Client: The target is elongation factor G (EF-G) from Bacteroidales, possibly just one domain of it: MGATHLDVYVDKIKLNNQSGTVCALNCRYKDGVDGEQKRTGATDSFPVGQNKTLDLNSLPELNELYNKGREVYVTAHVDVKAGKDDYADIWAKYKPNSEKGAEFTISGVINFTDVGFNGLID

The starting minibinder is: NNYEFDPSVLKTPVVQKNFKELKEIVLKLVKKADKYSAADKEKIEFVLEIAKDPDNLLYFNIAFAYLLAPILAKQ

This is the structural model for those sequences.
């Protein structure tokens, strides 16, 4: 299955940790559907039962592309403490101040995780 | 960056299954403890004690990630 690209705008990404790992959230982004995938800096780490929301409005990497008129796709990338990173295969579009978010959940155990898309949030 | 804690997540079947799997990993490390340094053996035994209490999942998660996962990554 290839990645899914949603035609919706978001300015935040939320990650729920329901895994057996300690993780940190960063934004995985690309310039257009076929663009090179890159990552922003990560949040602080958080354990199971916690969640974090990453505010995309403050990320210069995204705003530089957006201000040049590019379609910026974003998804959740998860740094896993002492394990393999993981990321989602559902992408949304970045638009500053769009006041919507994409919510994700990481589940599973170290090196055998899954990052699923929960849906859009306000 | 904002965050919330939802302690009800710790009681879900998915999370409980994950921590059962992590406990099995700890038990395997205990069986092989003599192959590790004295410092690593101490970490394995420390995390095992945390894992014995099923209400201690948050601390088990953190202790496993910081103390044992690095040992496993060296293998």
């Amino acid at each position: 299955m290839g990645a899914t690209h949603l035609d919706v705008y978001v300015d935040k990404i939320k990650l729920n940790n329901q895994s057996g790992t300690v993780c940190a959230l960063n934004c995985r982004y690309k310039d257009g559907v076929d663009g090179e995938q890159k990552r922003t800096g990560a949040t602080d780490s958080f354990p199971v039962g916690q969640n974090k929301t990453l505010d995309l409005n403050s990320l210069p990497e995204l705003n530089e592309l957006y201000n040049k008129g590019r379609e910026v796709y974003v998804t959740a990338h998860v740094d896993v403490k002492a394990g393999k990173d993981d990321y989602a295969d559902i992408w949304a579009k970045y638009k500053p101040n769009s006041e919507k978010g994409a919510e994700f959940t990481i589940s599973g155990v170290i090196n055998f995780t899954d990052v699923g898309f929960n849906g859009l949030i306000d | 960056n904002n965050y919330e804690f939802d302690p009800s997540v710790l009681k879900t079947p998915v999370v409980q299954k994950n921590f059962k799997e992590l406990k099995e990993i700890v038990l395997k490390l205990v069986k092989k403890a003599d192959k590790y340094s004295a410092a690593d053996k101490e970490k394995i035994e420390f995390v095992l004690e945390i894992a014995k209490d099923p209400d201690n999942l948050l601390y088990f998660n953190i202790a496993f990630a910081y103390l044992l996962a690095p040992i496993l990554a060296k293998q």

Consultant: Everything said here about structure and binding is predicted by computation, not measured.

Client: What does L22Q do? Binder L22, in helix 2, rests against target G20 and V109.

Consultant: It is computed to be highly favorable and becomes the baseline. Q22 keeps those contacts and hydrogen-bonds to the backbone of target G20 and I110. Binder F64 and A69 gain contact with target I110 and A82 respectively, while binder F19 loses its contacts. The likely reason for the gain is that glutamine's amide can satisfy loop backbone groups, which leucine cannot.

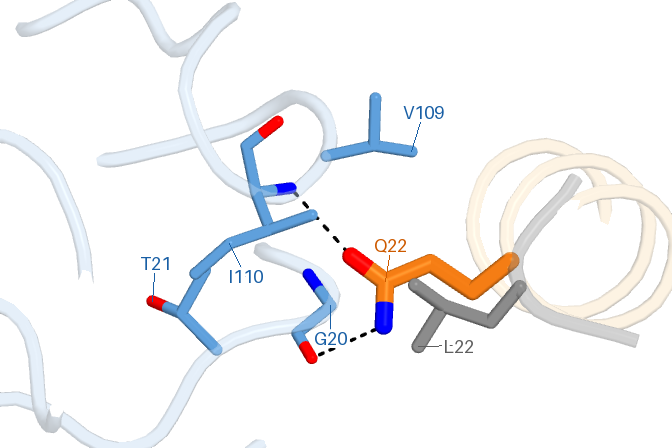
L22Q beside target G20, V109 and I110, with the old side chain gray, the new one orange and target residues blue. Throughout, dashed lines are the polar contacts of just the one model drawn; only those that persist from model to model count as bonds in the text.

Client: What about Q22S with N61S? Besides Q22's bonds, this involves binder N61 in helix 4, which hydrogen-bonds to the backbone of target G20, T21 and V48.

Consultant: By the model, this mutant is much less likely to bind, and it has no reliable placement on the target. Serine is probably too short to replace either amide, though the two effects can't be separated.

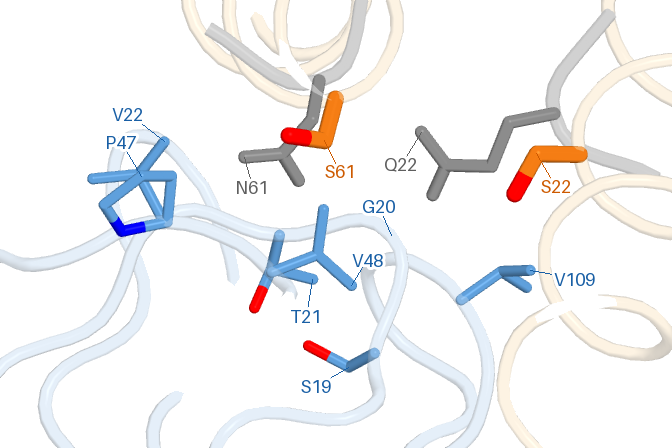
Q22S and N61S near target G20, T21, V48 and V109.

Client: Suppose Q22G is paired with E4M. Binder E4, in the opening loop, makes a backbone-to-backbone hydrogen bond with target N51.

Consultant: That is computed to be very unfavorable, with no dependable bound structure. Methionine could still make the backbone bond, so I suspect glycine, which removes the amide and tends to weaken helices.

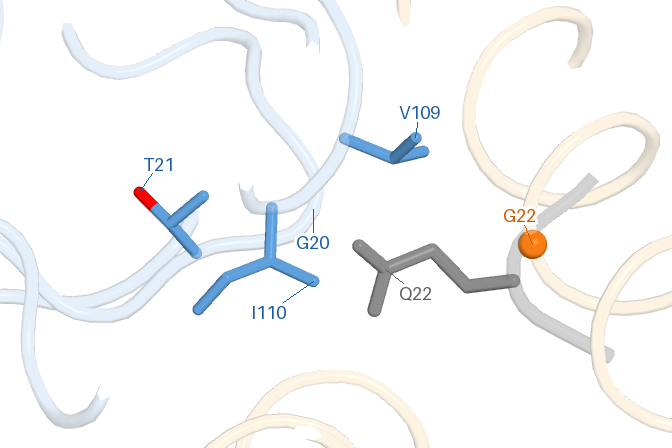
Q22G beside target G20, V109 and I110.

Client: And L10N with A73L? Binder L10 in helix 1 leans on target V48, and A73 in helix 4 grazes target A82.

Consultant: Binding becomes far less likely in the model, which cannot place the mutant with confidence. Polar asparagine may be a poor partner for valine, or the added bulk at 73 may interfere.

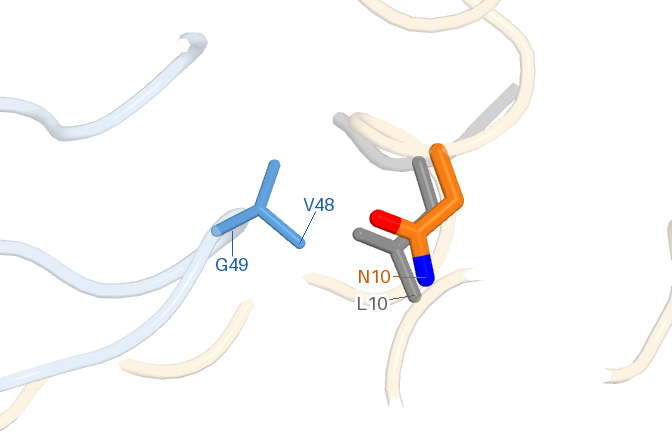
L10N near target V48 and G49.

Client: How do L58F and N61Y fare? Both binder residues lie in helix 4 against target P47, and N61 makes those backbone bonds.

Consultant: The pair is computed to be strongly unfavorable, and no convincing complex emerges. Tyrosine probably can't reproduce the compact amide's bonding, and either ring could crowd the target's loops.

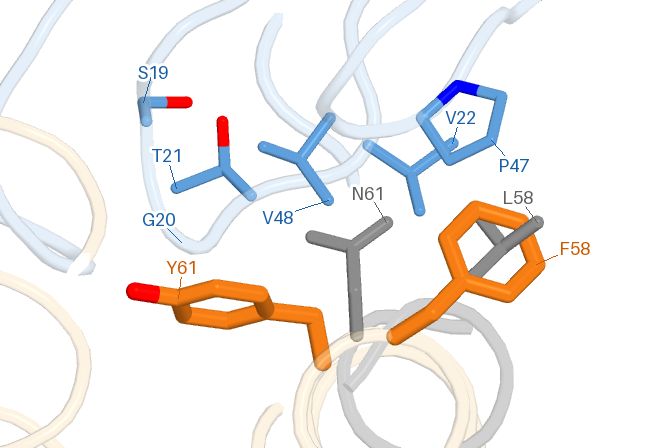
L58F and N61Y near target G20, T21, P47 and V48.

Client: Take Y3D with F64L. Binder Y3 hydrogen-bonds to the target's S45 backbone and touches F46, Q50 and K52, while binder F64 meets target I110.

Consultant: The model finds this mutant much less likely to bind. D3 touches target K52 and bonds to the T53 backbone, but L64 only skims target G20. Binder Q22 loses its packing with G20, and A69 and P70 leave target A82. The smaller residue at 64 may loosen helix 4's fit, though Y3D could contribute.

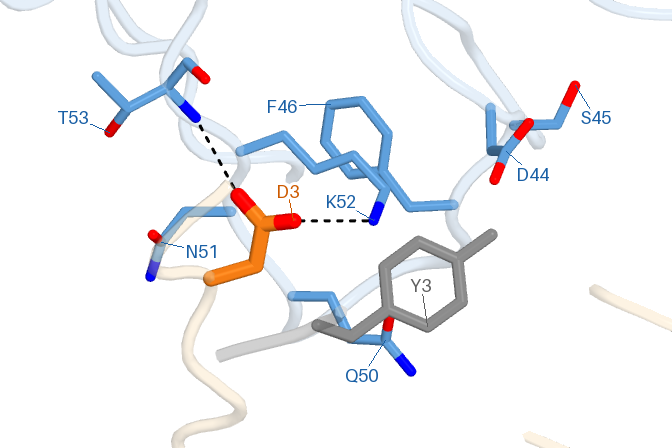
Y3D near target S45, F46, Q50, K52 and T53.

Client: What happens with E4N and F5Y? E4 has its backbone bond to target N51, and binder F5 lies along target G49 and Q50.

Consultant: Together they are computed to be favorable, and both enter the baseline. N4 keeps the bond and also nestles against N51, while Y5 touches what F5 did. A closer fit along this target strand may help, but neither mutation can be credited alone.

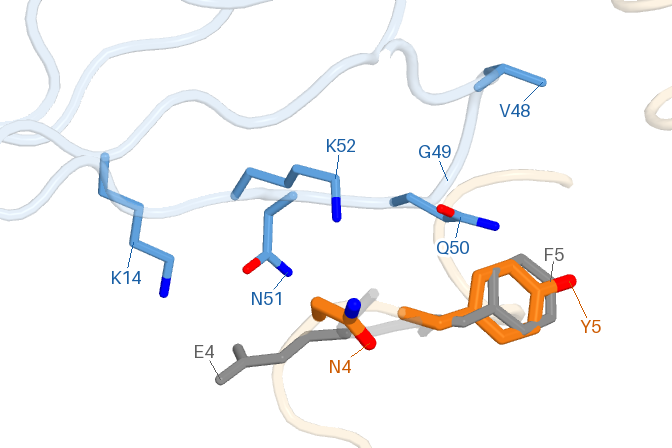
E4N and F5Y beside target G49, Q50 and N51.

Client: How about Q22M with A65S? Q22 bonds to the target's G20 and I110 backbone, and binder A65 in helix 4 sits against target V22 and K81.

Consultant: This mutant is far less likely to bind, by the model. M22 touches target G20 and V109 without hydrogen bonds, while S65 gains one to the V22 backbone. Among other shifts, binder N61 loses its bond to target T21, and F64 moves from target I110 to A82. Losing the amide at 22 plausibly costs more than serine supplies.

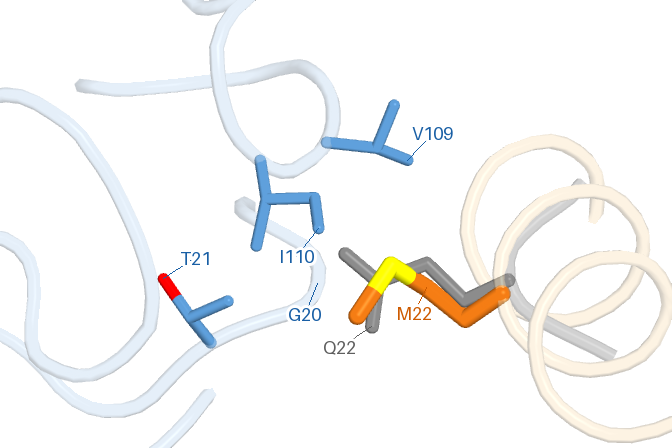
Q22M beside target G20, V109 and I110.

Client: And A65L alone, at that same spot against target V22 and K81?

Consultant: It is computed to be very unfavorable, and the binder's position becomes uncertain. There is probably too little room for leucine between the helix and the target.

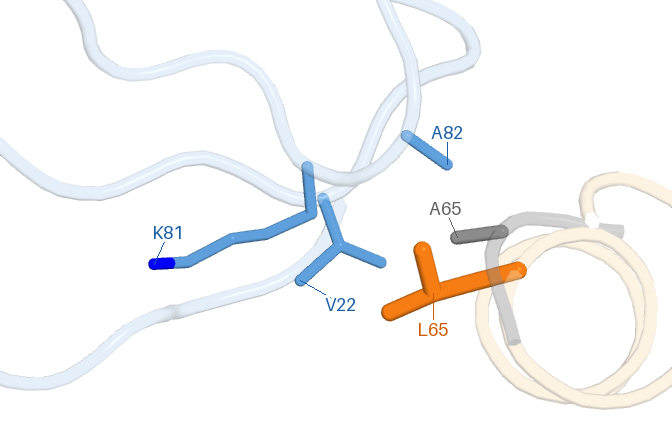
A65L near target V22, K81 and A82.

Client: What if A65S comes with Y3Q? In this baseline Y3 only brushes target N51, and A65 still meets target V22 and K81.

Consultant: The model rates it more likely to bind, so both mutations carry forward. Q3 has no persistent target contact. S65 keeps alanine's contacts and hydrogen-bonds to the V22 backbone, and binder Y66 now reaches V22 too. A small hydroxyl seems to suit this tight spot, although Y3Q may share the credit. It also points to Q22M as the problem in the earlier pairing.

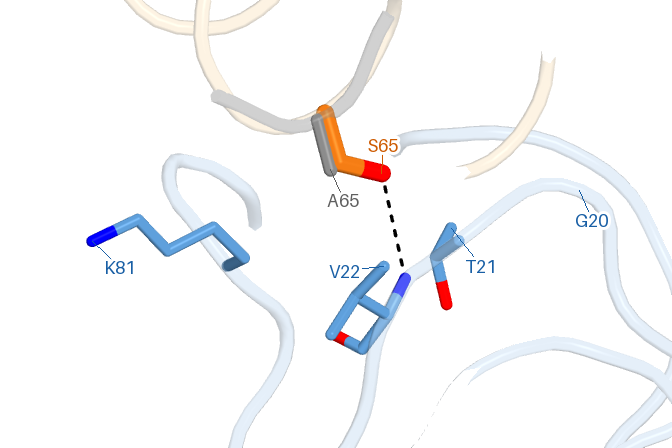
A65S beside target V22 and K81.

Client: What do N18Q and N61S do? Binder N18 in helix 2 hydrogen-bonds to the backbone of target Q18 and G108, and N61 to that of G20, T21 and V48.

Consultant: They are computed to be highly unfavorable. The new glutamine touches target S19 and G108, and S61 makes only glancing contacts. Neither retains its hydrogen bonds, and binder Q22 loses its bond to target I110. With one side chain longer and the other shorter, the inference is that these bonds need precise reach.

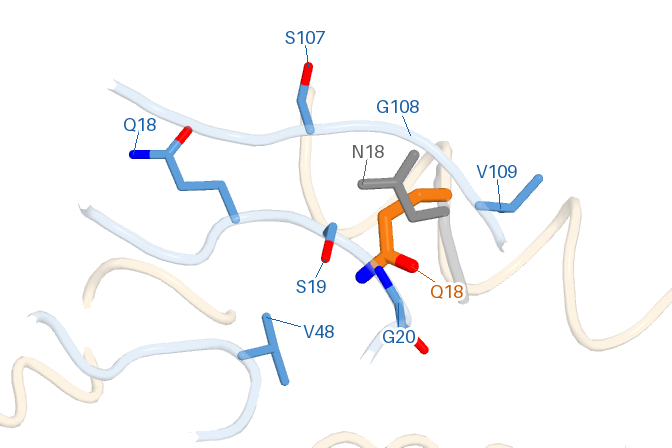
N18Q near target Q18, S19 and G108.

Client: Binder A69, in helix 4, touches target A82. What about A69Q?

Consultant: By the model, it is less likely to bind. Q69 reaches target K81 as well as A82, but binder P70 loses A82. The longer side chain may hold this end of the helix away.

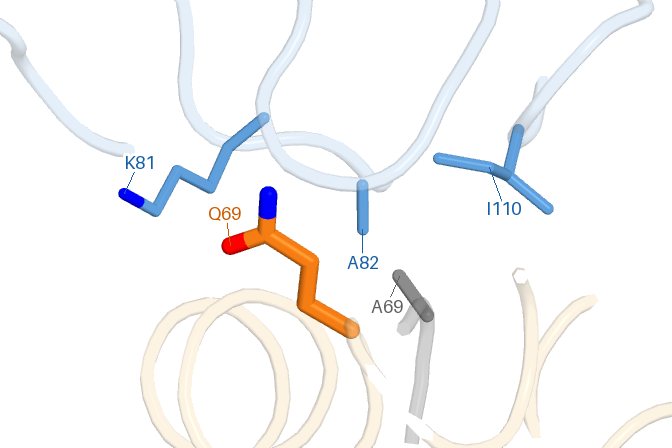
A69Q near target K81 and A82.

Client: And L10P, where the binder's leucine leans on target V48?

Consultant: That is computed to be strongly unfavorable, leaving no trustworthy bound arrangement. Proline probably distorts helix 1 as well as giving up leucine's hydrophobic reach.

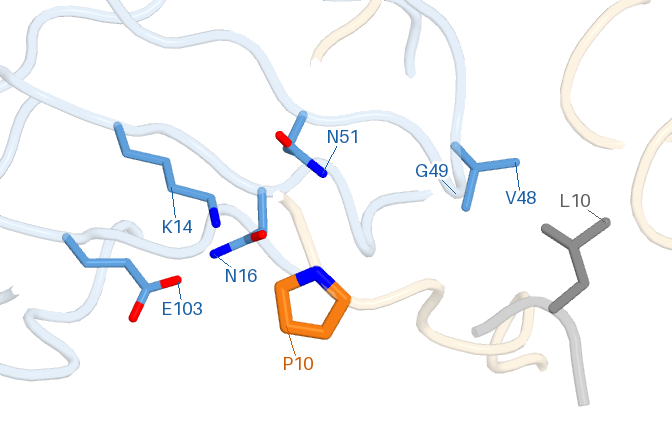
L10P, overlaid on the baseline's pose, near target V48 and G49.

Client: How do Y5F and L10I compare? Binder Y5 lies along target G49 and Q50, and L10 meets V48.

Consultant: The mutant is less likely to bind, by the model. Both new residues keep those contacts, yet binder N4 loses its backbone bond and packing with target N51. The opening loop may shift, but the contacts don't reveal which mutation is responsible.

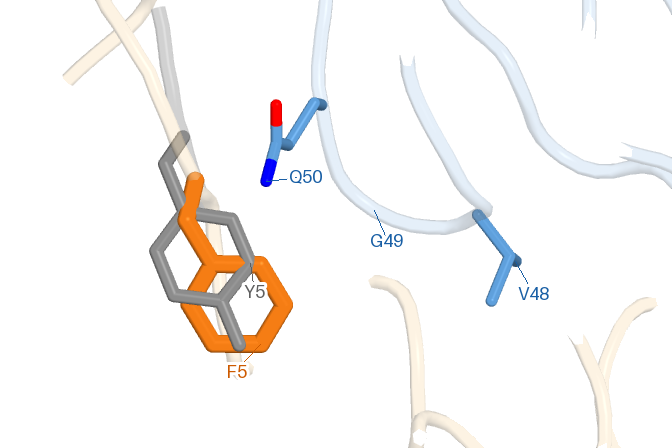
Y5F beside target V48, G49 and Q50.

Client: Consider D6N with Q22K. Binder D6 pairs its backbone with that of target G49, and Q22 bonds to target G20 and I110.

Consultant: The computed effect is very unfavorable, with no clear binding mode. Lysine brings a charge and cannot both donate and accept hydrogen bonds as an amide does. That may explain it, though D6N could also matter.

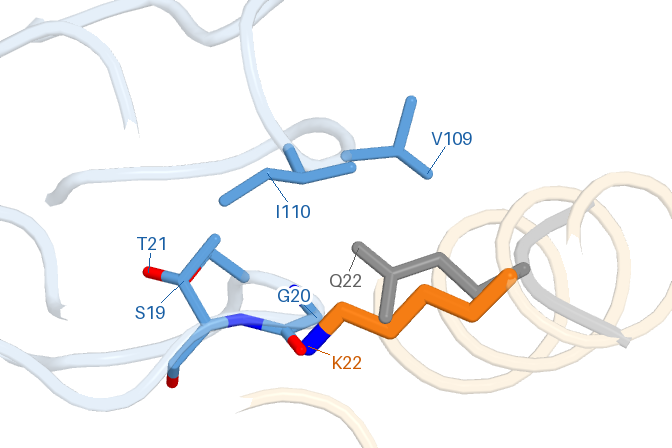
Q22K, overlaid on the baseline's pose, near target G20, V109 and I110.

Client: What about N18S with L72F? N18 bonds to the target's Q18 and G108 backbone, while binder L72 in helix 4 has only slight contact with target I110.

Consultant: The model makes binding much less likely and settles on no firm placement. Serine probably cannot bridge the target loops as asparagine does, and the added ring might interfere too.

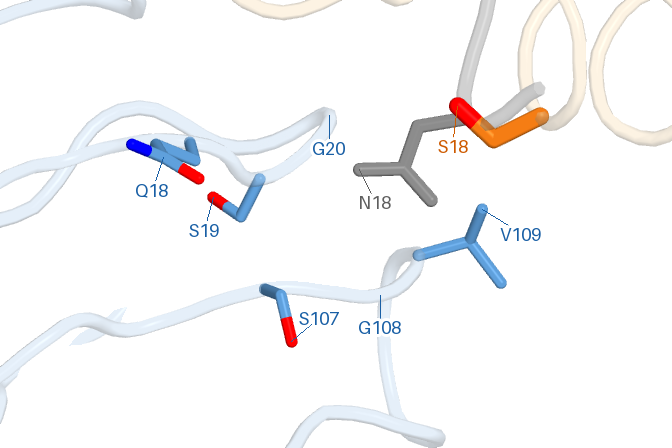
N18S, overlaid on the baseline's pose, near target Q18 and G108.

Client: Binder P70, in helix 4, rests against target A82. How does P70F fare?

Consultant: It is computed to be highly unfavorable. F70 finds no lasting target contact, and binder Y66 loses target V22. Proline may shape the helix here so that its neighbors meet the target.

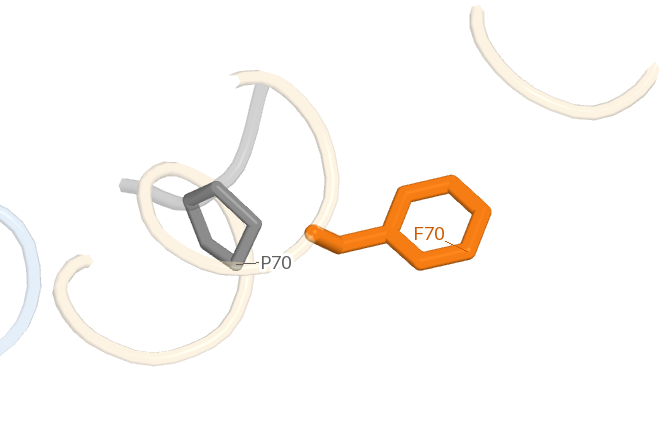
P70F, with the baseline binder overlaid on the new pose and no target residue close enough to draw.

Client: And D6E with Q22R? D6 has the backbone bond to target G49, and Q22 the bonds to target G20 and I110.

Consultant: This mutant is far less likely to bind, by the model, and its position is unresolved. Long, charged arginine seems ill suited to the amide's site, but a contribution from D6E can't be excluded.

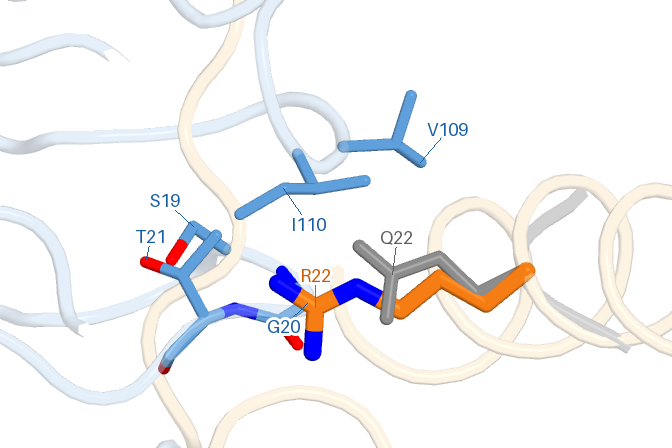
Q22R, overlaid on the baseline's pose, near target G20, V109 and I110.

Client: Which design comes out best overall?

Consultant: The one carrying Y3Q, E4N, F5Y, L22Q and A65S. It is predicted to be much more likely to bind than the start, with a confidently modelled interface: NNQNYDPSVLKTPVVQKNFKEQKEIVLKLVKKADKYSAADKEKIEFVLEIAKDPDNLLYFNIAFSYLLAPILAKQ

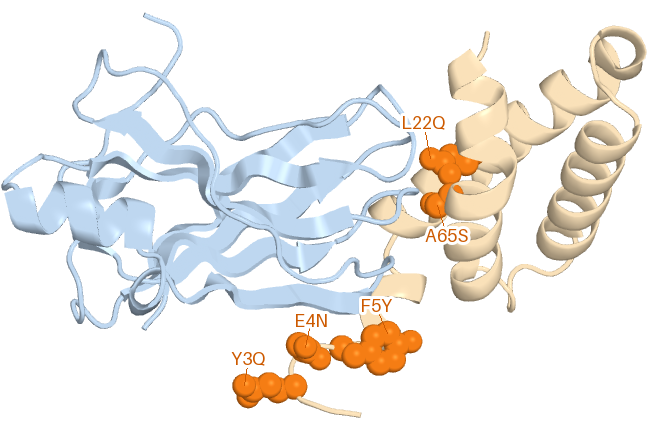
The final complex, with the target pale blue, the binder pale orange and side chains that differ from the start as orange spheres.

Client: So what does this target want from a binder?

Consultant: The predictions chiefly favor neutral amides that reach the backbone of its loops. Binder N18 bonds to target Q18 and G108, Q22 to G20 and I110, and N61 to G20, T21 and V48. The evidence is clearest for Q22, since the other two change only in paired mutants.

They also favor backbone pairing from binder N4 and D6 to target N51 and G49, with Y5 alongside. Hydrophobic support comes from binder L10 against target V48, L58 and I62 against P47, and F64 against I110. Facing target V22, K81 and A82, compact residues do best: serine at binder position 65, alanine at 69 and proline at 70.

The predictions argue against bulk at those three positions, proline in place of L10, and replacing the central amides with shorter, longer, charged or purely hydrophobic side chains.